Reading a binding site through nanobody mutants: the IDEAL domain-containing protein of Evansella

Begin with a tryptophan. The target, an IDEAL domain-containing protein from Evansella, shows the binder a strand surface with one tryptophan on it, and a broad, flat aromatic residue like that raises a question: what should a binder lay against it? The binder here is a nanobody. Both chains are numbered sequentially as shown, not by an antibody scheme.

Target sequence: MSTFFMVSVPERFLLECLYYGNSKENAVRSFQEMRQGDLLEVMDQGKYIIGIGWYVMITINSKETVYISIQQLEKAIQEKKIYTLIELELEYCCLKYQIDQALDCKNKELFMKAAKEYKKFLSLKEKSSRAFSVT
Starting nanobody: QVQLQESGGGLVQPGGSLRLSCAASGSDSSAYPMGWYRQAPGKQREQVATILSNGLTFYADSVKGRFTISRDNAKNTVYLQMNSLKPEDTAVYYCNAGDPTPTPGYDDSWGQGTQVTVSS

This is the structural model for those sequences.
Amino acid sequence: MSTFFMVSVPERFLLECLYYGNSKENAVRSFQEMRQGDLLEVMDQGKYIIGIGWYVMITINSKETVYISIQQLEKAIQEKKIYTLIELELEYCCLKYQIDQALDCKNKELFMKAAKEYKKFLSLKEKSSRAFSVT
Amino acid sequence: QVQLQESGGGLVQPGGSLRLSCAASGSDSSAYPMGWYRQAPGKQREQVATILSNGLTFYADSVKGRFTISRDNAKNTVYLQMNSLKPEDTAVYYCNAGDPTPTPGYDDSWGQGTQVTVSS
């Protein structure tokens, strides 16, 4: 079973993707630039590269299948560069709740903070909804 | 830097089960990708199972369906449940805490290892 992630940060970043090979000596790797809104499907399949480590199979934007290292996947998760589609929906709901709470309490400071974060996630919400409709 | 101590190894018959434990100290293990590796005599160390900070798990094909990695955050401990053990599972098993943002000169944290022997 696969897990879908979406790139959430506005800054572009690089993923080193393994295209072909099974060892350090014969691996064909290249960098792919990730942009906000990119969709990553992470498979439960992988391969071990002798001398390097564990790679997992992914697709980027429903295109070619490549591999990335587990370390890169974990780094992206830890740095909040990618979220699962479910995590994005939960963040969206949390921010809407905070906005409603701030309005109910007439708390301008809380409202401005929550509204700023909500604005960041607004276009991701639409992209996430479209991703669910085509998957 | 997290410190790791493995336990739970031993001698077991083919088809038997063992549960390995990796107790972490010095840091919260839930902040790291945690994994189990094994090394048989004369072979390279290989990855067996990994659990990411968000709970996603991965397994080597040779152990998928037989081994289960899990984490108990209250005990700061990672487990490897090994079922249906085979003689080819015989190895020293190591716990590893990976640094998701490695800097030059920084290495992963490793435990001392625990021996698992499956007699045939």

That tryptophan is the target's W54. In the starting model, the binder's F58, Q47 and A60 all lie against it, and F58 also reaches the target's V42, V56, I70 and L73. Beside this greasy patch runs a helix with a different character. There the target's E74 meets the binder's P33, L52, S53 and P100, while I77 meets N54, K75 meets T101, and Q78 takes a backbone hydrogen bond from A31. At the far edge, the side chain of the binder's K64 hydrogen-bonds to the backbone of the target's D44.

Everything below is computed: a structure prediction model supplies the poses, and its interface score, not a laboratory assay, settles each outcome. Each mutant is compared with the baseline, the best design so far, and replaces it only if predicted to bind better. Try to answer each question before reading on.

1. Does the S53G variant enhance binding of the nanobody to the target? The binder's S53 sits in CDR2 and holds the target's E74 twice, through its backbone and through its side chain. Prediction: no, binding is reduced, and by a large margin; the baseline stays. The model finds no placement for G53 that it trusts, so there are no new contacts to read. A likely reason is that glycine has no side chain with which to keep the second hydrogen bond to E74.

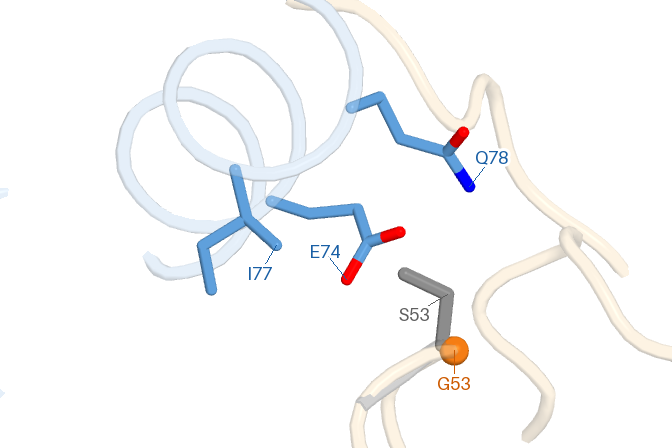
Close-up of S53G laid onto the earlier design's pose, with the old side chain gray, the new one orange and the target's E74, I77 and Q78 blue. Only one of the repeated predictions is pictured each time, with dashes for its possible hydrogen bonds; the text goes by what most predictions agree on, which may be fewer bonds.

2. Thinking about N54L for the binder: worth it? N54, next along CDR2, rests against the target's I77. Prediction: probably not; binding is predicted to fall far below the baseline, which is kept. No reliable pose emerges for L54. The contacts do not explain this, since leucine would ordinarily suit a greasy neighbour such as I77.

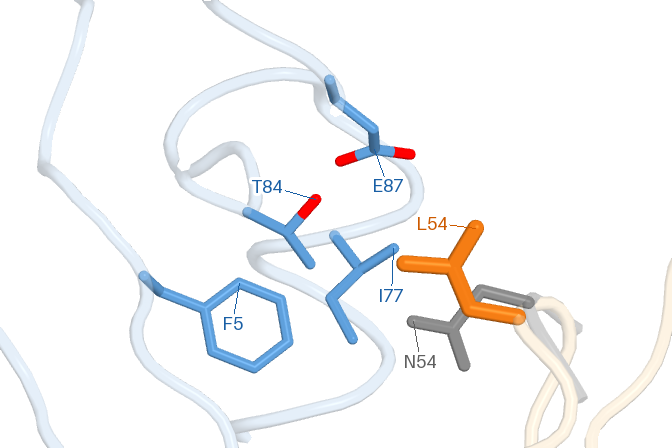
Close-up of N54L beside the target's F5, I77, T84 and E87.

3. Assume L52I were introduced. Is binding to the target predicted to drop? The binder's L52, also in CDR2, lies against the target's L73 and E74. Prediction: yes, a large drop, and the baseline is unchanged. Again the model cannot settle on a pose. Isoleucine is as greasy as leucine but branches closer to the backbone, so shape, rather than polarity, may be what matters here.

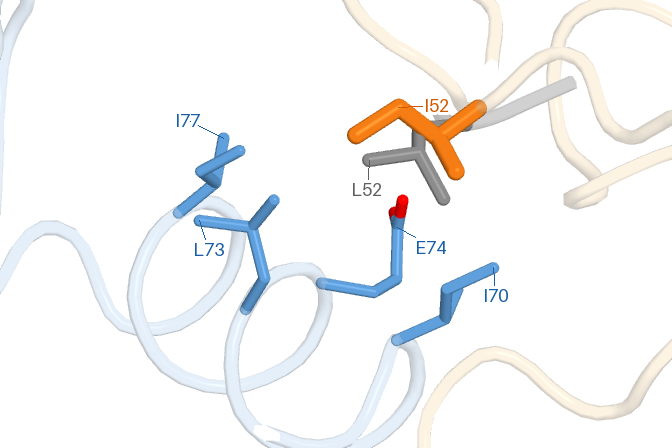
Close-up of L52I beside the target's I70, L73, E74 and I77.

4. Imagine a version of this binder that differs from the baseline only by P100Y. How would its affinity for the target compare? P100 is in CDR3 and touches the target's E74 and Q78. Prediction: comparable affinity, roughly unchanged, so the baseline stands. Y100 has no lasting contact with the target. The inference is modest: the proline's contacts probably contribute little, as losing them costs almost nothing.

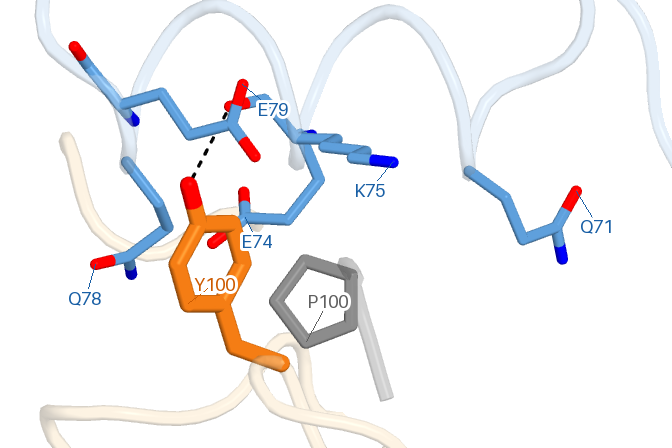
Close-up of P100Y beside the target's Q71, E74, K75, Q78 and E79.

5. Any binding benefit from A31R, D99N and T101N together? In CDR1, A31 gives a backbone hydrogen bond to the target's Q78. In CDR3, D99 has no steady partner and T101 lies against the target's K75. Prediction: yes, a benefit, and this triple mutant becomes the baseline. R31 keeps the backbone bond to Q78, N99 just grazes the target's Q71, and N101 still lies against K75. Elsewhere, the binder's F58 lets go of I70 and A60 lets go of W54. The contacts therefore do not account for the gain. One possibility is charge: the binder becomes more positive beside a site that contains E74. Which mutation matters is not separated.

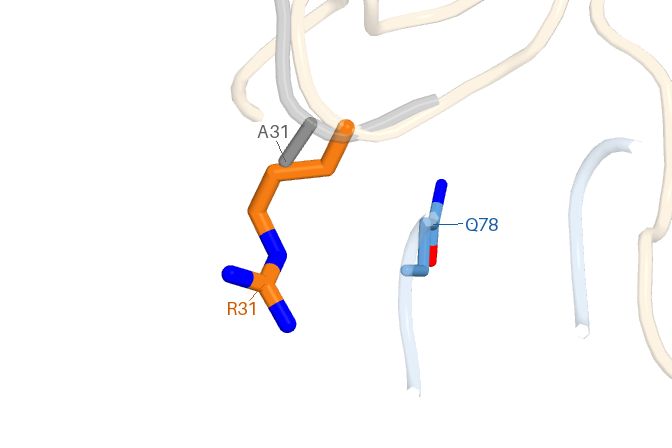
Close-up of A31R beside the target's Q78.

6. Could you kindly advise me whether P33I with N54L weakens or strengthens the grip of this binder on the target? P33, in CDR1, touches the target's E74; N54 touches I77. Prediction: it strengthens the grip, and the pair joins the baseline. I33 now reaches I70, Q71 and E74, and L54 reaches F5, I77 and E87. The binder's Y37 and Q47 both gain the target's Y48, and F58 gains W54, while T50 loses I70 and F58 loses L73. Two larger greasy side chains probably cover more of the target's greasy surface. Remember that N54L alone fares badly on the starting design; here it has a different background and a partner, and the pair shares the credit.

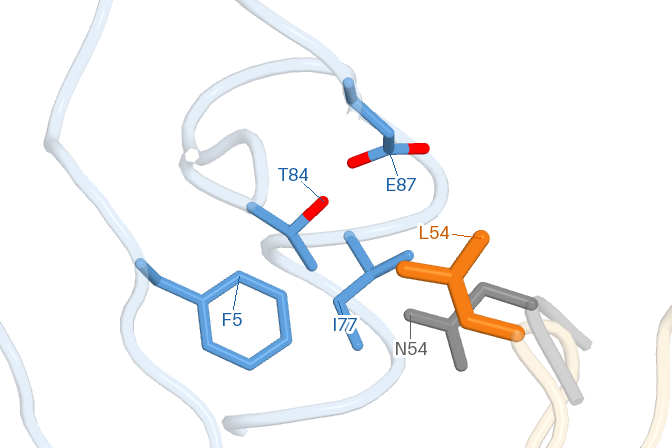
Close-up of N54L beside the target's F5, I77, T84 and E87.

7. Does the F58N, N99D, N101T variant enhance binding of the nanobody to the target? F58, in CDR2, lies against the target's V42, D44, W54 and V56. N99 only grazes Q71, and N101 lies against K75; these last two mutations restore the starting residues. Prediction: no, it reduces binding severely, and the baseline holds. None of the three new residues has a trustworthy position. A small polar asparagine is a poor replacement for an aromatic ring among V42, W54 and V56, which may be much of the trouble, though the three mutations are not tested apart.

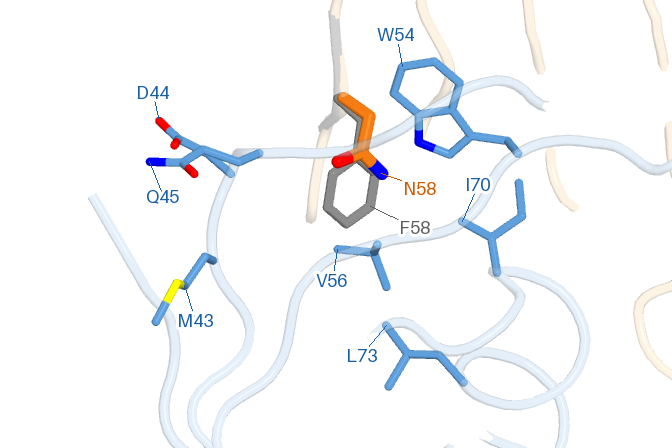
Close-up of F58N laid onto the earlier design's pose, beside the target's M43, D44, Q45, W54, V56, I70 and L73.

8. Thinking about P102Y for the binder: worth it? P102 is in CDR3 and has no steady contact with the target. Prediction: not for binding; no real change is expected, and the baseline remains. Y102 finds no steady partner either. Two contacts fade elsewhere, F58 with W54 and N101 with K75, yet the outcome hardly moves. Position 102 probably lies outside the working interface.

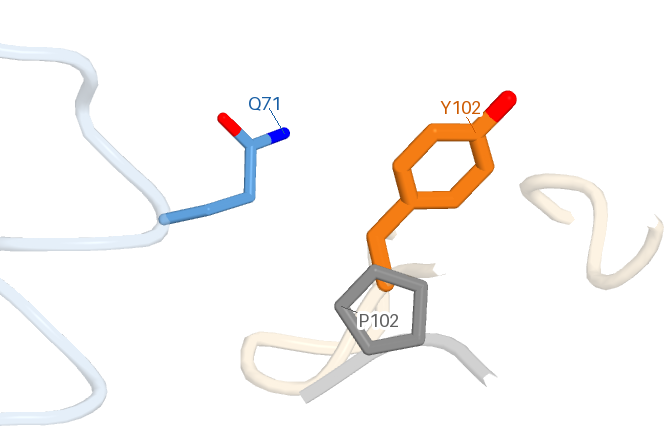
Close-up of P102Y beside the target's Q71.

9. Assume T57A were introduced. Is binding to the target predicted to drop? T57 is in CDR2, next to F58, but touches nothing on the target. Prediction: no, it is predicted to rise, and T57A enters the baseline. A57 touches nothing either. Its neighbours shift instead: the binder's T50 gains W54 and I70, L52 gains I70, and F58 loses V42. The effect looks indirect, perhaps because the smaller, less polar alanine lets CDR2 settle differently, but the contacts cannot prove it.

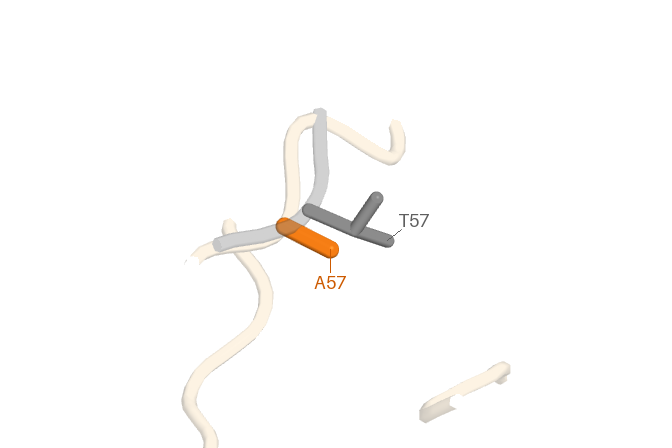
Close-up of T57A, where no target residue is close enough to be drawn.

10. Imagine a version of this binder that differs from the baseline only by I33R. How would its affinity for the target compare? I33 lies against the target's I70, Q71 and E74. Prediction: much lower affinity than the baseline, which is retained. R33 gets no confident placement. An arginine might be expected to welcome E74, but its charge is ill suited to the greasy I70, and that may be the larger effect.

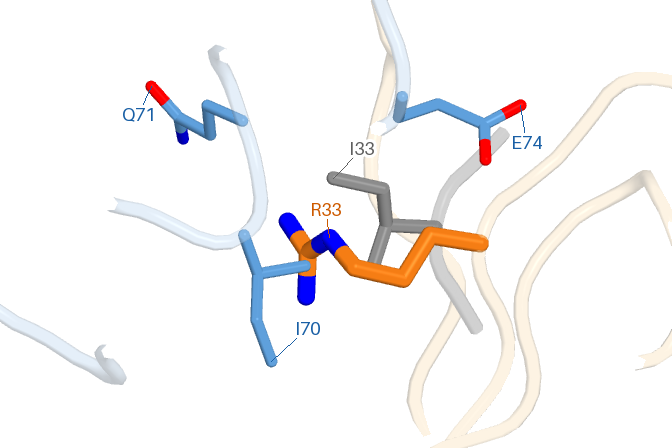
Close-up of I33R beside the target's I70, Q71 and E74.

11. Any binding benefit from L54N? L54 touches the target's F5 and I77, and this mutation restores the starting residue. Prediction: none; it is a liability, with binding plainly worse though not collapsing, and L54 stays in the baseline. N54 keeps I77 but loses F5, while F58 gains V42 and loses W54. Asparagine is smaller and more polar than leucine, so it probably serves this greasy corner less well. In this background, the test isolates leucine's advantage at position 54.

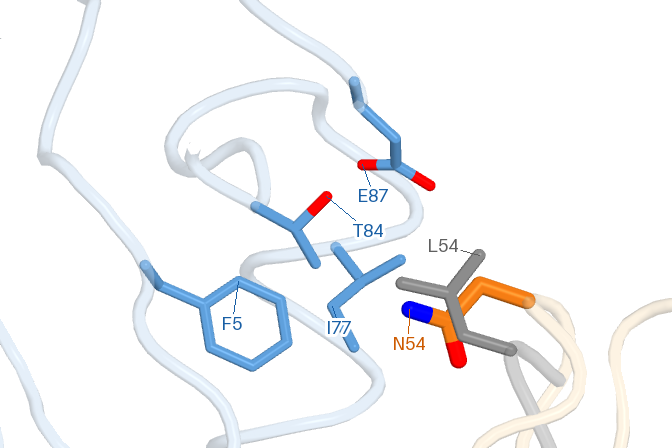
Close-up of L54N beside the target's F5, I77, T84 and E87.

12. Could you kindly advise me whether S53Y, L54R and N101R together weaken or strengthen the grip of this binder on the target? S53 holds E74 through backbone and side chain, L54 touches F5 and I77, and N101 both lies against K75 and hydrogen-bonds to it. Prediction: they weaken it greatly, and the baseline is untouched. The model commits to no pose for the new residues. One plausible contributor is R101, which would bring positive charge towards the positive K75, but the three mutations cannot be told apart.

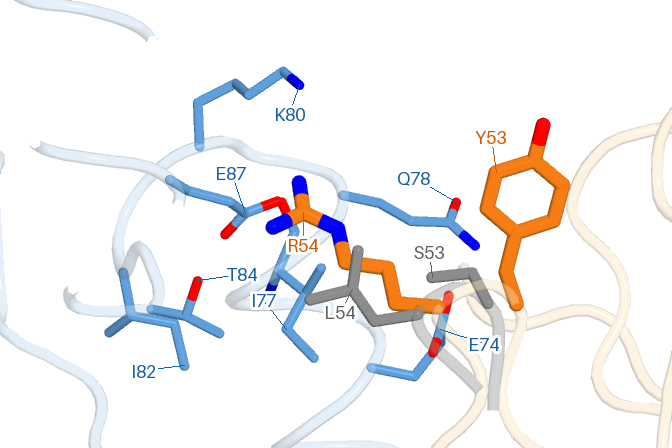
Close-up of S53Y and L54R laid onto the earlier design's pose, beside the target's E74, I77, Q78, K80, I82, T84 and E87.

13. Does the R31L, I33Q, F58H variant enhance binding of the nanobody to the target? R31 gives its backbone hydrogen bond to Q78, I33 lies against I70, Q71 and E74, and F58 lies against D44, W54, V56 and I70. Prediction: no, it reduces binding by a wide margin, so the baseline continues. No dependable contacts appear. Two of the mutations put polar side chains where greasy ones meet the target's I70, a likely handicap, though no one mutation can be blamed.

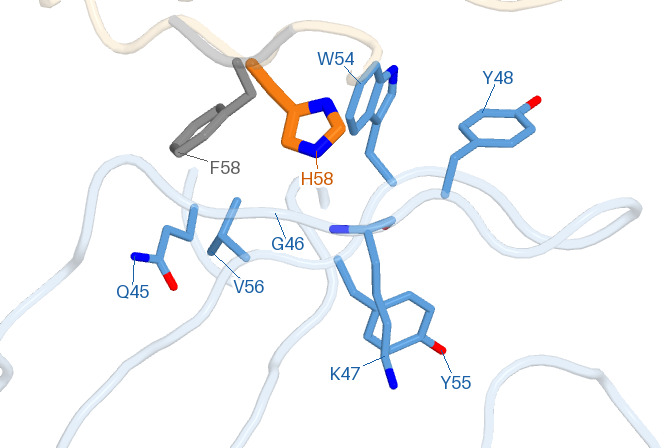
Close-up of F58H laid onto the earlier design's pose, beside the target's Q45, G46, K47, Y48, W54, Y55 and V56.

14. Thinking about I33F with F58H for the binder: worth it? The old contacts are the same: I33 with I70, Q71 and E74, and F58 with D44, W54, V56 and I70. Prediction: probably not; binding is predicted to fall a long way, and the baseline survives. The pose is again unreliable. Position 33 stays greasy this time, so the more polar histidine at 58 is a reasonable suspect, but the bulkier F33 is not cleared.

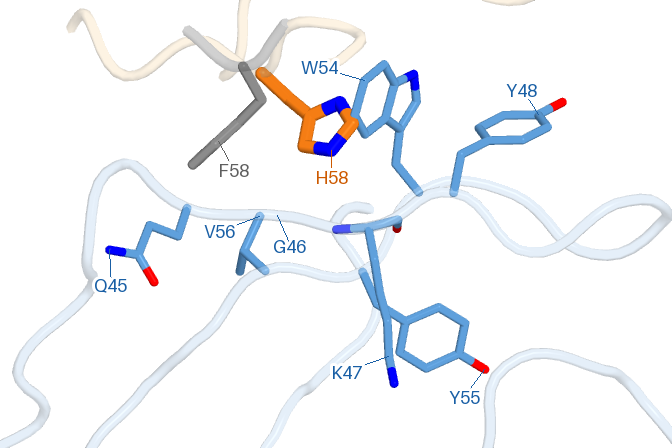
Close-up of F58H laid onto the earlier design's pose, beside the target's Q45, G46, K47, Y48, W54, Y55 and V56.

15. Assume I33L and F58N were introduced. Is binding to the target predicted to drop? I33 and F58 start from the contacts just described. Prediction: yes, predicted to drop steeply, leaving the baseline in place. Neither new residue is placed with confidence. Leucine is close to isoleucine in size and greasiness, so suspicion leans towards the polar N58. It only leans, because L52I shows that even this kind of swap can be costly.

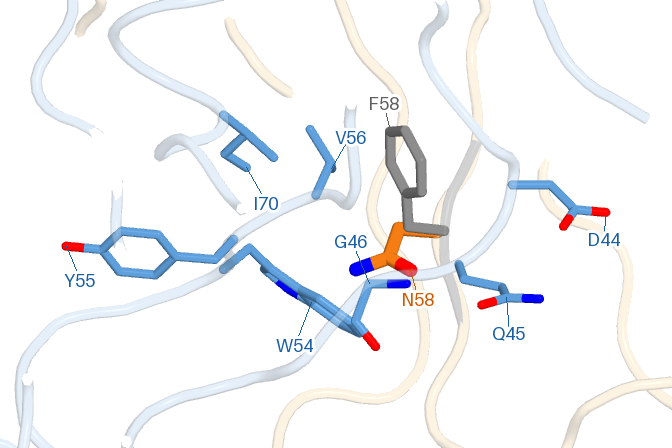
Close-up of F58N laid onto the earlier design's pose, beside the target's D44, Q45, G46, W54, Y55, V56 and I70.

16. Imagine a version of this binder that differs from the baseline only by F58W. How would its affinity for the target compare? F58 still lies against the target's D44, W54, V56 and I70. Prediction: higher affinity than the baseline, and W58 is adopted. W58 keeps all four contacts, adds V42 and Q45, and its side chain hydrogen-bonds to the backbone of M43. Tryptophan stays aromatic, covers more surface than phenylalanine and can form a hydrogen bond, which probably explains the gain.

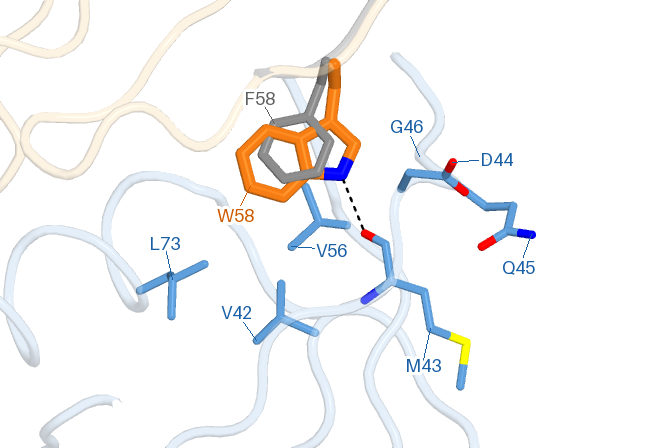
Close-up of F58W beside the target's V42, M43, D44, Q45, G46, V56 and L73.

This last mutant is the best design overall, predicted to bind far better than the starting nanobody. It carries A31R, P33I, N54L, T57A, F58W, D99N and T101N.

Final nanobody: QVQLQESGGGLVQPGGSLRLSCAASGSDSSRYIMGWYRQAPGKQREQVATILSLGLAWYADSVKGRFTISRDNAKNTVYLQMNSLKPEDTAVYYCNAGNPNPTPGYDDSWGQGTQVTVSS

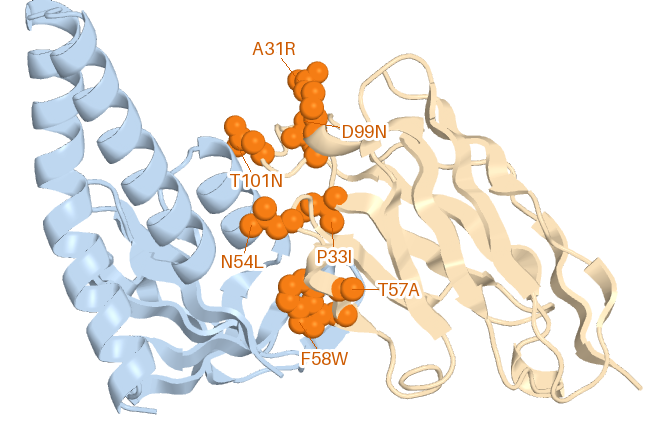
The whole final complex, with the target pale blue, the binder pale orange and the side chains that differ from the start shown as orange spheres.

So what does this target want from a binder? The predictions favor a large aromatic residue at binder position 58, facing W54, V56 and I70. Tryptophan does better than phenylalanine there, and every mutant with asparagine or histidine at 58 fails, though always with other mutations alongside. At position 33 they favor isoleucine against I70, Q71 and E74. Arginine alone is harmful there; glutamine, phenylalanine and leucine appear only in mutants that also change 58, so their own effects stay open.

Position 54 favors leucine, towards F5 and I77, but only in the improved background, since the same mutation fails on the starting design. Position 52 is best left as leucine. Position 53 is best left as serine, which holds E74 through both backbone and side chain; glycine is clearly worse, and tyrosine is tried only in company.

Alanine at 57 helps without touching the target. R31, N99 and N101 help as a group, with no way to divide the credit. Positions 100 and 102 accept tyrosine with little predicted change, so they offer little leverage. The framework residues Q47, against Y48 and W54, and K64, bonded to the backbone of D44, contribute contacts but are never tested.

What to avoid, then, is polar or charged side chains against the greasy patch, and the loss of serine's hold on E74. Above all, a mutation should be judged in its background: N54L shows how far the same change can swing.